# Side-chain requirements of a nanobody against an ArsA HSP20-like domain

The target was an ArsA HSP20-like domain-containing protein from Sulfolobaceae, possibly represented here by a single domain.

Target sequence: MPAFRDLDELIKNLIKKEEEKLRRIEEEFEKEFKGFSSPLYSFRETDESYEYLIDMPKANLSTLKVESRPRKLYIACKTKDGKEYRLNITLPEDADPATMDVSKAKWLLKVTIKKRK

Starting nanobody: QWQLVESGGGLVQAGGSLRLSCTASGFTVSDYWNGWYRQTAGNEREWVALIQKGGETFYADSVKGRFTISRDNAKNTVYLQMNSLKPEDTAVYYCTALEETGSPNLHEYWGQGTPVTVSS

This is the structural model for those sequences.
Amino acid sequence: MPAFRDLDELIKNLIKKEEEKLRRIEEEFEKEFKGFSSPLYSFRETDESYEYLIDMPKANLSTLKVESRPRKLYIACKTKDGKEYRLNITLPEDADPATMDVSKAKWLLKVTIKKRK
Amino acid sequence: QWQLVESGGGLVQAGGSLRLSCTASGFTVSDYWNGWYRQTAGNEREWVALIQKGGETFYADSVKGRFTISRDNAKNTVYLQMNSLKPEDTAVYYCTALEETGSPNLHEYWGQGTPVTVSS
Repeated sequence: MPAFRDLDELIKNLIKKEEEKLRRIEEEFEKEFKGFSSPLYSFRETDESYEYLIDMPKANLSTLKVESRPRKLYIACKTKDGKEYRLNITLPEDADPATMDVSKAKWLLKVTIKKRK
Repeated sequence: QWQLVESGGGLVQAGGSLRLSCTASGFTVSDYWNGWYRQTAGNEREWVALIQKGGETFYADSVKGRFTISRDNAKNTVYLQMNSLKPEDTAVYYCTALEETGSPNLHEYWGQGTPVTVSS
């Protein structure tokens, strides 16, 4: 049995795991019921940061919206042919949204968010 | 003057491996985001892998753990090592070099594509 402090951390981890499961279900539901295209993305973690690469072929970047909220990263962008990309990513608990950095090449979007110290 | 030359495509049995190469002339690949896309008949191009200017790599979920992108700056060449190939990996593969946004005139370079056929 874990120590008293370890038990509290175990409970927090179980809650976080359940929240991630619910988030995944919500994301799948959004794809199914919206006329949106969900862009392909890749996730990468370094010692200092979380990095997201999002591929949005034919995107009109003048319509790009990238918002970092507590525990959430929201991305929306339209294409010239009237389709819309939407992506809602739940951020790790220690991600600091105030550190969000965005870089772009063509229709590829990289979002970097540093971990809290 | 400016070109990307692809090689390494071909016919391979499922479970096999191929290594694609993409050599640039007229520009330095490491100044760009380098990537691979693939396209099957009747479908849009699908992103496969990316290596950034700083060497960070990203993969589409469908190829993670099987494909590896790398860059040899001395040879000005980008590679895609494709292992454990499946019939659904059959496509024409395109390499690209994309300039990071921040310039009014963005350069983008694409190869002509190299066909990969994975037989069952």

The site comprised target strand residues S42, F43, R44, E51, Y52, L53, D55, S103, K104, A105, L108 and K110, together with loop residues K58, K106 and W107. It thus mixed hydrophobic side chains with charged, mostly basic ones. Nothing was assayed: all structures and effects on binding were computed. Each step mutated the running best, initially the starting nanobody, and was judged against it.

## The CDRs against the target strands

On a first pass, W33I in CDR1 was predicted to hurt binding severely. The tryptophan had rested against target S103, K104, A105 and L108, whereas the variant could not be placed reliably. A short, branched isoleucine probably could not cover the same surface as the broad indole ring.

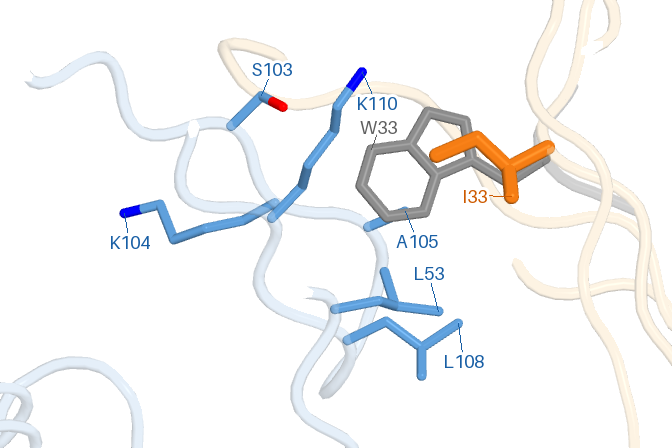
W33I overlaid on the earlier pose, with the old side chain gray, the new one orange and target residues, including A105 and L108, blue. Only one of the repeated predictions is pictured each time, with dashes for its possible hydrogen bonds; only those that persist from model to model count as bonds in the text.

As a result of F58V/Y59T in CDR2, much predicted affinity was lost. Binder F58 had contacted target S42, R44, E51, L53 and K110, while the backbone of Y59 hydrogen-bonded to target S42. No dependable complex emerged. Losing the phenyl ring was a plausible cause, although the mutations were not separated.

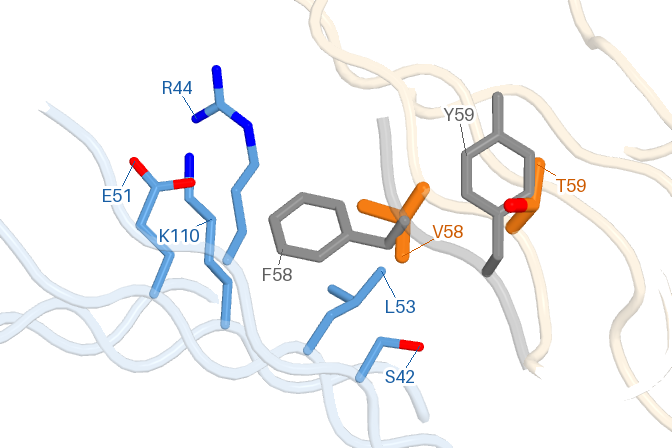
F58V/Y59T beside target S42, R44, L53 and K110.

The modelled affinity of Q52N/E56I, also in CDR2, trailed far behind that of the running best. Binder Q52 had hydrogen-bonded to target K110, and E56 had lain against target R44. The variant's placement was uncertain, but a shorter amide and the loss of an acid may have suited these basic residues poorly.

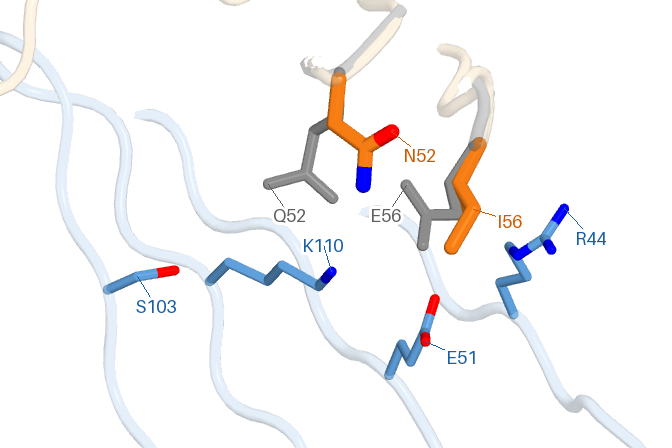
Q52N/E56I overlaid on the earlier pose, near target R44, E51 and K110.

For L98A in CDR3, the computed effect on binding was strongly unfavorable. The leucine had packed against target K106 and L108, and the variant had no convincing binding mode. Alanine's methyl group presumably left that nonpolar space unfilled.

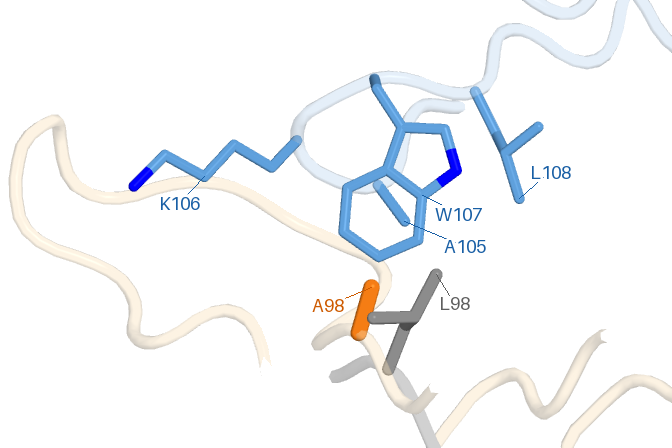
L98A facing target K106, W107 and L108.

W33F, in CDR1, appeared in the predictions to weaken binding greatly. No trustworthy arrangement replaced the tryptophan's contacts with target S103 to A105 and L108. Aromatic character alone therefore seemed insufficient, perhaps because a single ring covered too little surface.

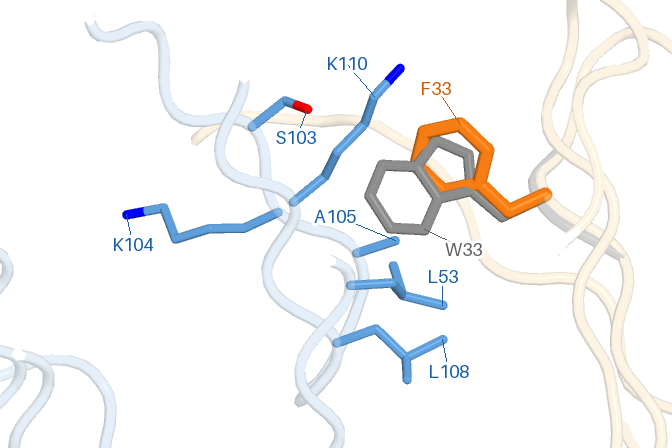
W33F overlaid on the earlier pose, near target S103, A105 and L108.

## CDR3, CDR1 and the region around target K106

With P104D in CDR3, predicted affinity was gained, and this variant became the running best. Neither proline nor aspartate contacted the target consistently. Elsewhere, however, binder L98 and E108 now met target W107, and binder L106 met target K106. Releasing proline's backbone constraint may have let the loop settle closer, although the added negative charge could also have suited the basic site.

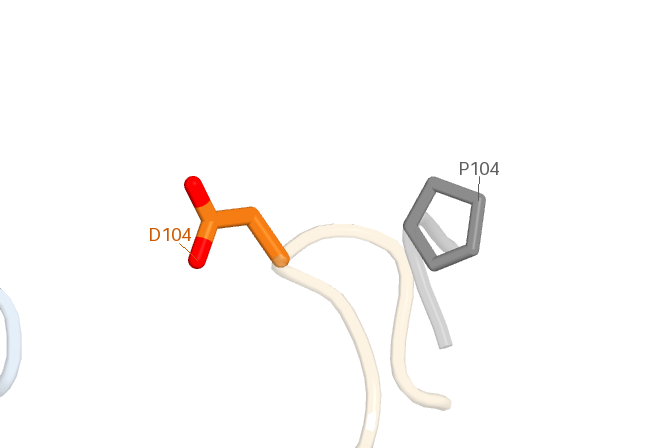
P104D, with the earlier binder overlaid on the new pose and no target residue near enough to draw.

The affinity expected of E100V/T101W in CDR3 fell far below that of the running best. Binder E100 had only grazed target S103 to A105, while T101 had packed against target K104 and shared a backbone-to-backbone hydrogen bond with it. The variant could not be positioned with confidence. Crowding by tryptophan, loss of the acid, or both may have been responsible.

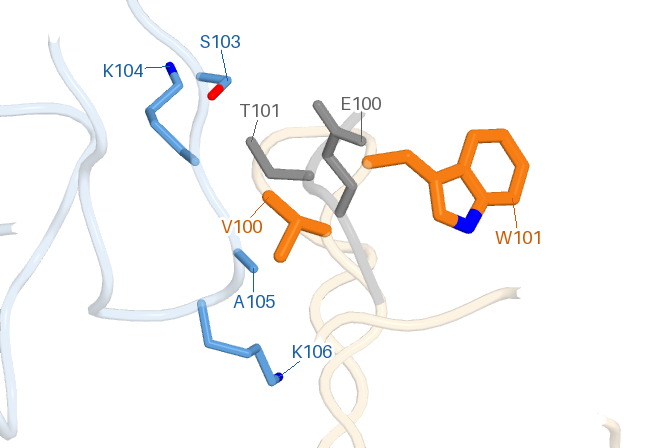
E100V/T101W overlaid on the earlier pose, alongside target S103 to K106.

The predicted effect of W33Y in CDR1 was highly unfavorable. The packing on target S103 to A105 and L108 gave way to an uncertain complex. Adding a hydroxyl to a single ring apparently did not make up for the missing indole.

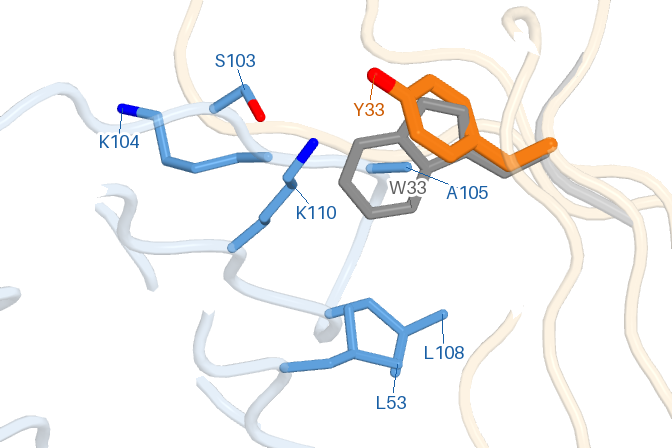
W33Y overlaid on the earlier pose, near target K104, A105 and L108.

T101R in CDR3 seemed to hurt binding in the model. Arginine kept the backbone hydrogen bond to target K104 but lost threonine's packing against it. A long, positive side chain was probably ill suited to this lysine-rich stretch.

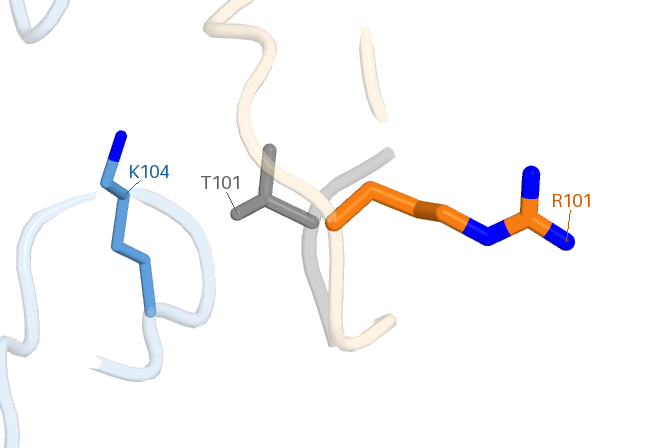
T101R next to target K104.

L106W, further along CDR3, led to a loss of predicted affinity. Both side chains lay against target K106, but the backbone hydrogen bond to that lysine was seen only with leucine. The bulkier ring may have displaced the loop.

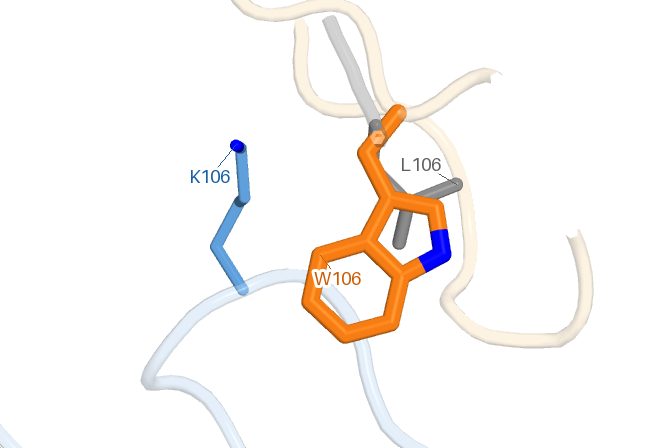
L106W next to target K106.

## CDR2 and the surface between target S42 and K110

The computed affinity of Y59F roughly equalled that of the running best, and the mutation was not carried forward. The hydrogen bond to target S42 persisted. Because it came from the binder's backbone, the tyrosine hydroxyl appeared dispensable.

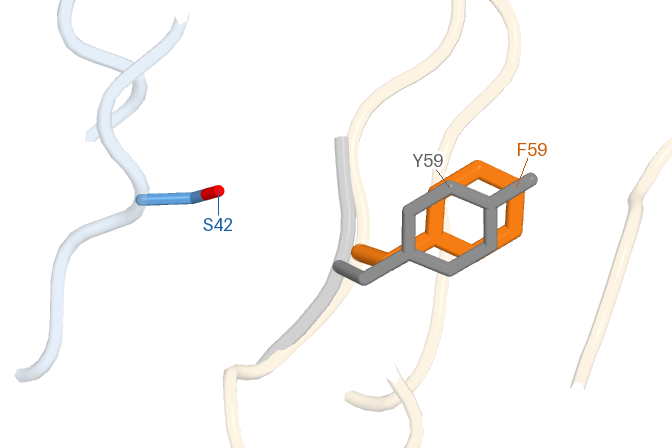
Y59F beside target S42.

For Q52D/E56G, the predicted effect on binding was strongly favorable, and both mutations joined P104D in the running best. Binder D52 formed a salt bridge with target K110 in place of glutamine's hydrogen bond and packing. In the preceding design, binder E56 had formed salt bridges with target R44 and K110 but sat near the like-charged target E51; glycine merely brushed R44.

Binder W33 also gained contact with target K110, and binder E100 a hydrogen bond to target S103, while binder L50 lost contact with target L108. Pairing K110 with a short acid at position 52 may have improved the overall fit, even though D52 also lay near target E51. Neither mutation could be credited alone.

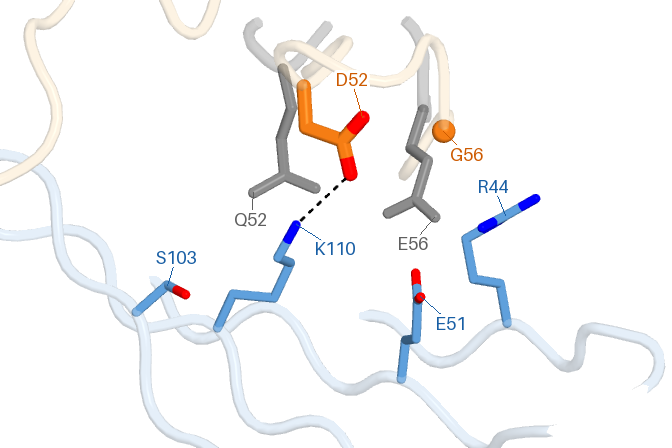
Q52D/E56G among target R44, E51, S103 and K110.

L50Y/Y59S appeared to damage modelled binding badly. Binder Y50 kept leucine's contact with target L53 and reached target L108, and S59 retained the backbone bond to target S42. In CDR3, however, E100 and T101 lost hydrogen bonds to target S103 and the K104 backbone, respectively. The local contacts did not explain the result, though the larger residue at position 50 may have shifted the binder.

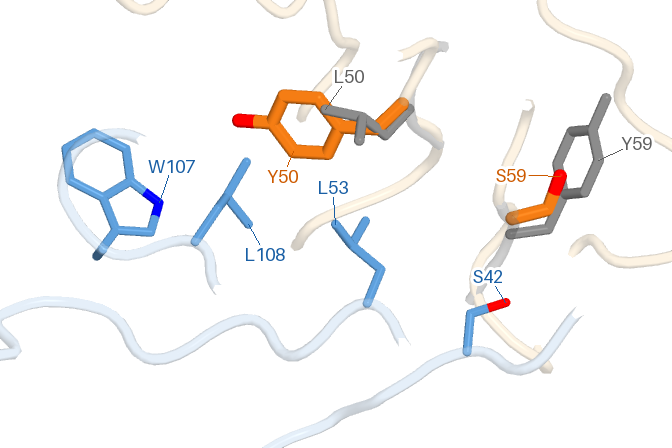
L50Y/Y59S near target S42, L53 and L108.

F58L brought a large loss of predicted affinity. The ring had spanned target S42, R44, E51, L53 and K110, and the leucine variant yielded no reliable complex. This single mutation suggested that the position needed a flat, extended surface as well as hydrophobicity.

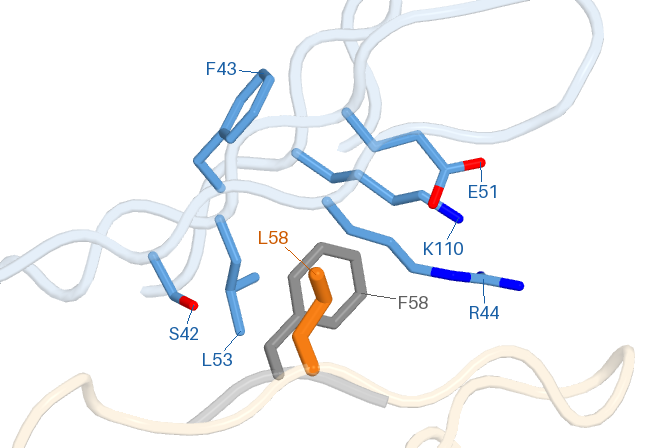
F58L facing target S42, R44, E51, L53 and K110.

## Contacts along target S103 to L108

The affinity predicted for Y59K/E108G, in CDR2 and CDR3, lay far below that of the running best. Binder K59 preserved the backbone bond to target S42. Binder E108 had packed against target K106 and W107 and formed a salt bridge with the lysine, which glycine scarcely reached. Binder L98 also lost contact with target W107, and T101 lost packing and a hydrogen bond at target K104. Removing the acid was the likelier cause, but a cost from K59 could not be excluded.

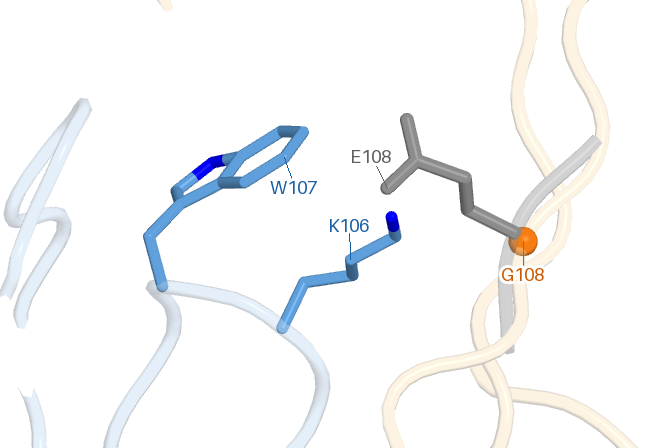
E108G beside target K106 and W107.

The computed effect of W33M/T101E, in CDR1 and CDR3, was unfavorable. Methionine exchanged tryptophan's broad packing for glancing contact with target L53 and A105. Binder E101 kept only the backbone-to-backbone bond with target K104. Reduced coverage at position 33 fitted the earlier variants, but the glutamate's contribution remained unresolved.

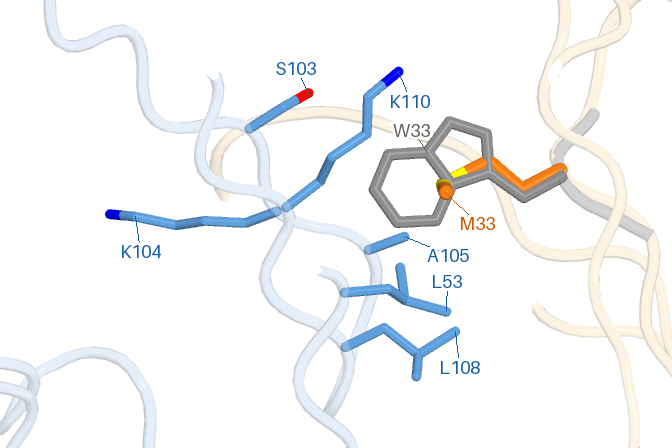
W33M near target L53, A105 and L108.

W33V was predicted to hurt binding severely. Valine only skimmed target A105 and L108, where tryptophan had also covered S103, K104 and K110. Binder L50 regained contact with target L108, apparently too little to compensate.

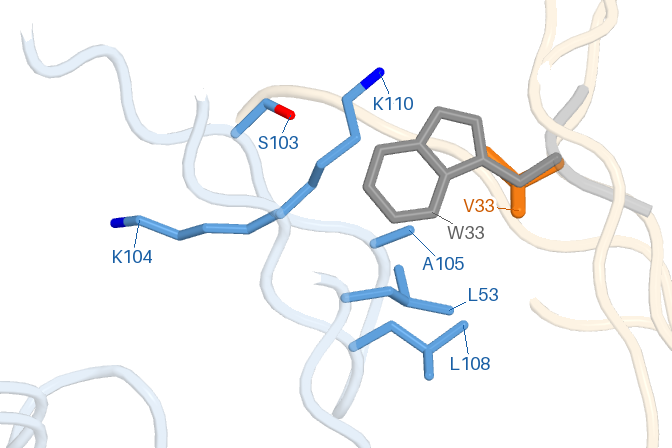
W33V near target A105, L108 and K110.

As a result of T101G in CDR3, predicted affinity rose, and the mutation was carried forward. Glycine retained the backbone-to-backbone bond with target K104 while giving up threonine's packing and its additional hydrogen bond there. The contacts alone did not explain the gain; glycine may have allowed a less strained loop conformation.

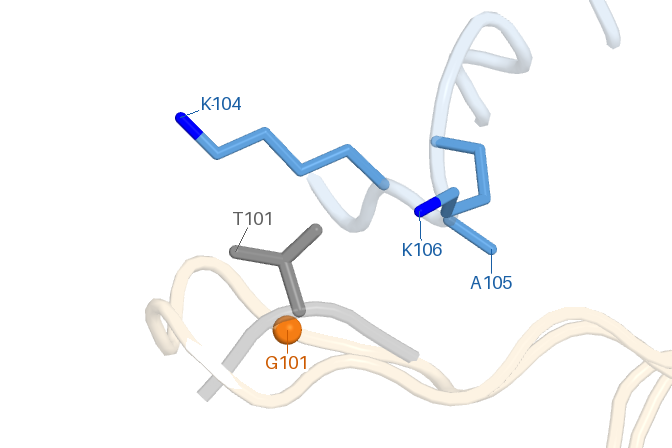
T101G alongside target K104, A105 and K106.

## The assembled interface

The best design overall carried Q52D/E56G/T101G/P104D. It had a confidently modelled interface and was predicted to bind far better than the start.

Final sequence: QWQLVESGGGLVQAGGSLRLSCTASGFTVSDYWNGWYRQTAGNEREWVALIDKGGGTFYADSVKGRFTISRDNAKNTVYLQMNSLKPEDTAVYYCTALEEGGSDNLHEYWGQGTPVTVSS

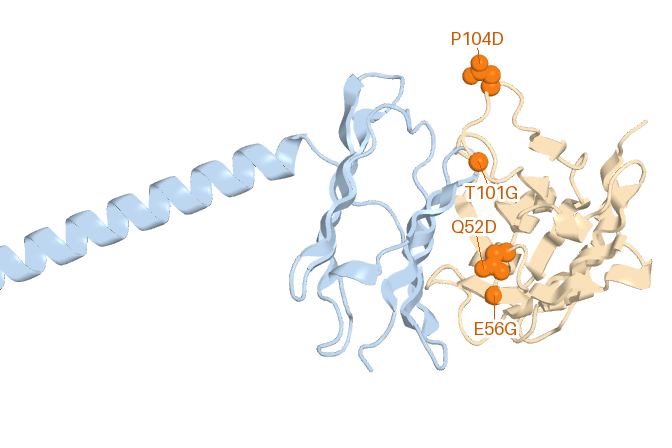
The final complex, with the target pale blue, the binder pale orange and side chains that differ from the start as orange spheres.

The predictions favored broad aromatic residues over the target strands: binder W33 against target A105 and L108, and binder F58 between target R44 and L53. Around target K106 and W107, they favored leucines at binder positions 98 and 106 and, less certainly, glutamate at 108. They also preferred binder D52 opposite target K110, in combination with G56. Framework residues Y37, E44, W47 and W110 of the binder completed the interface but were never varied.

Binder positions 59 and 101 bonded through their backbones, with tyrosine or phenylalanine acceptable at 59 and glycine preferred at 101. At binder position 104, aspartate was favored over proline despite making no steady contact. The predictions argued against shrinking binder W33, F58 or L98, placing arginine at 101, or enlarging L106 to tryptophan.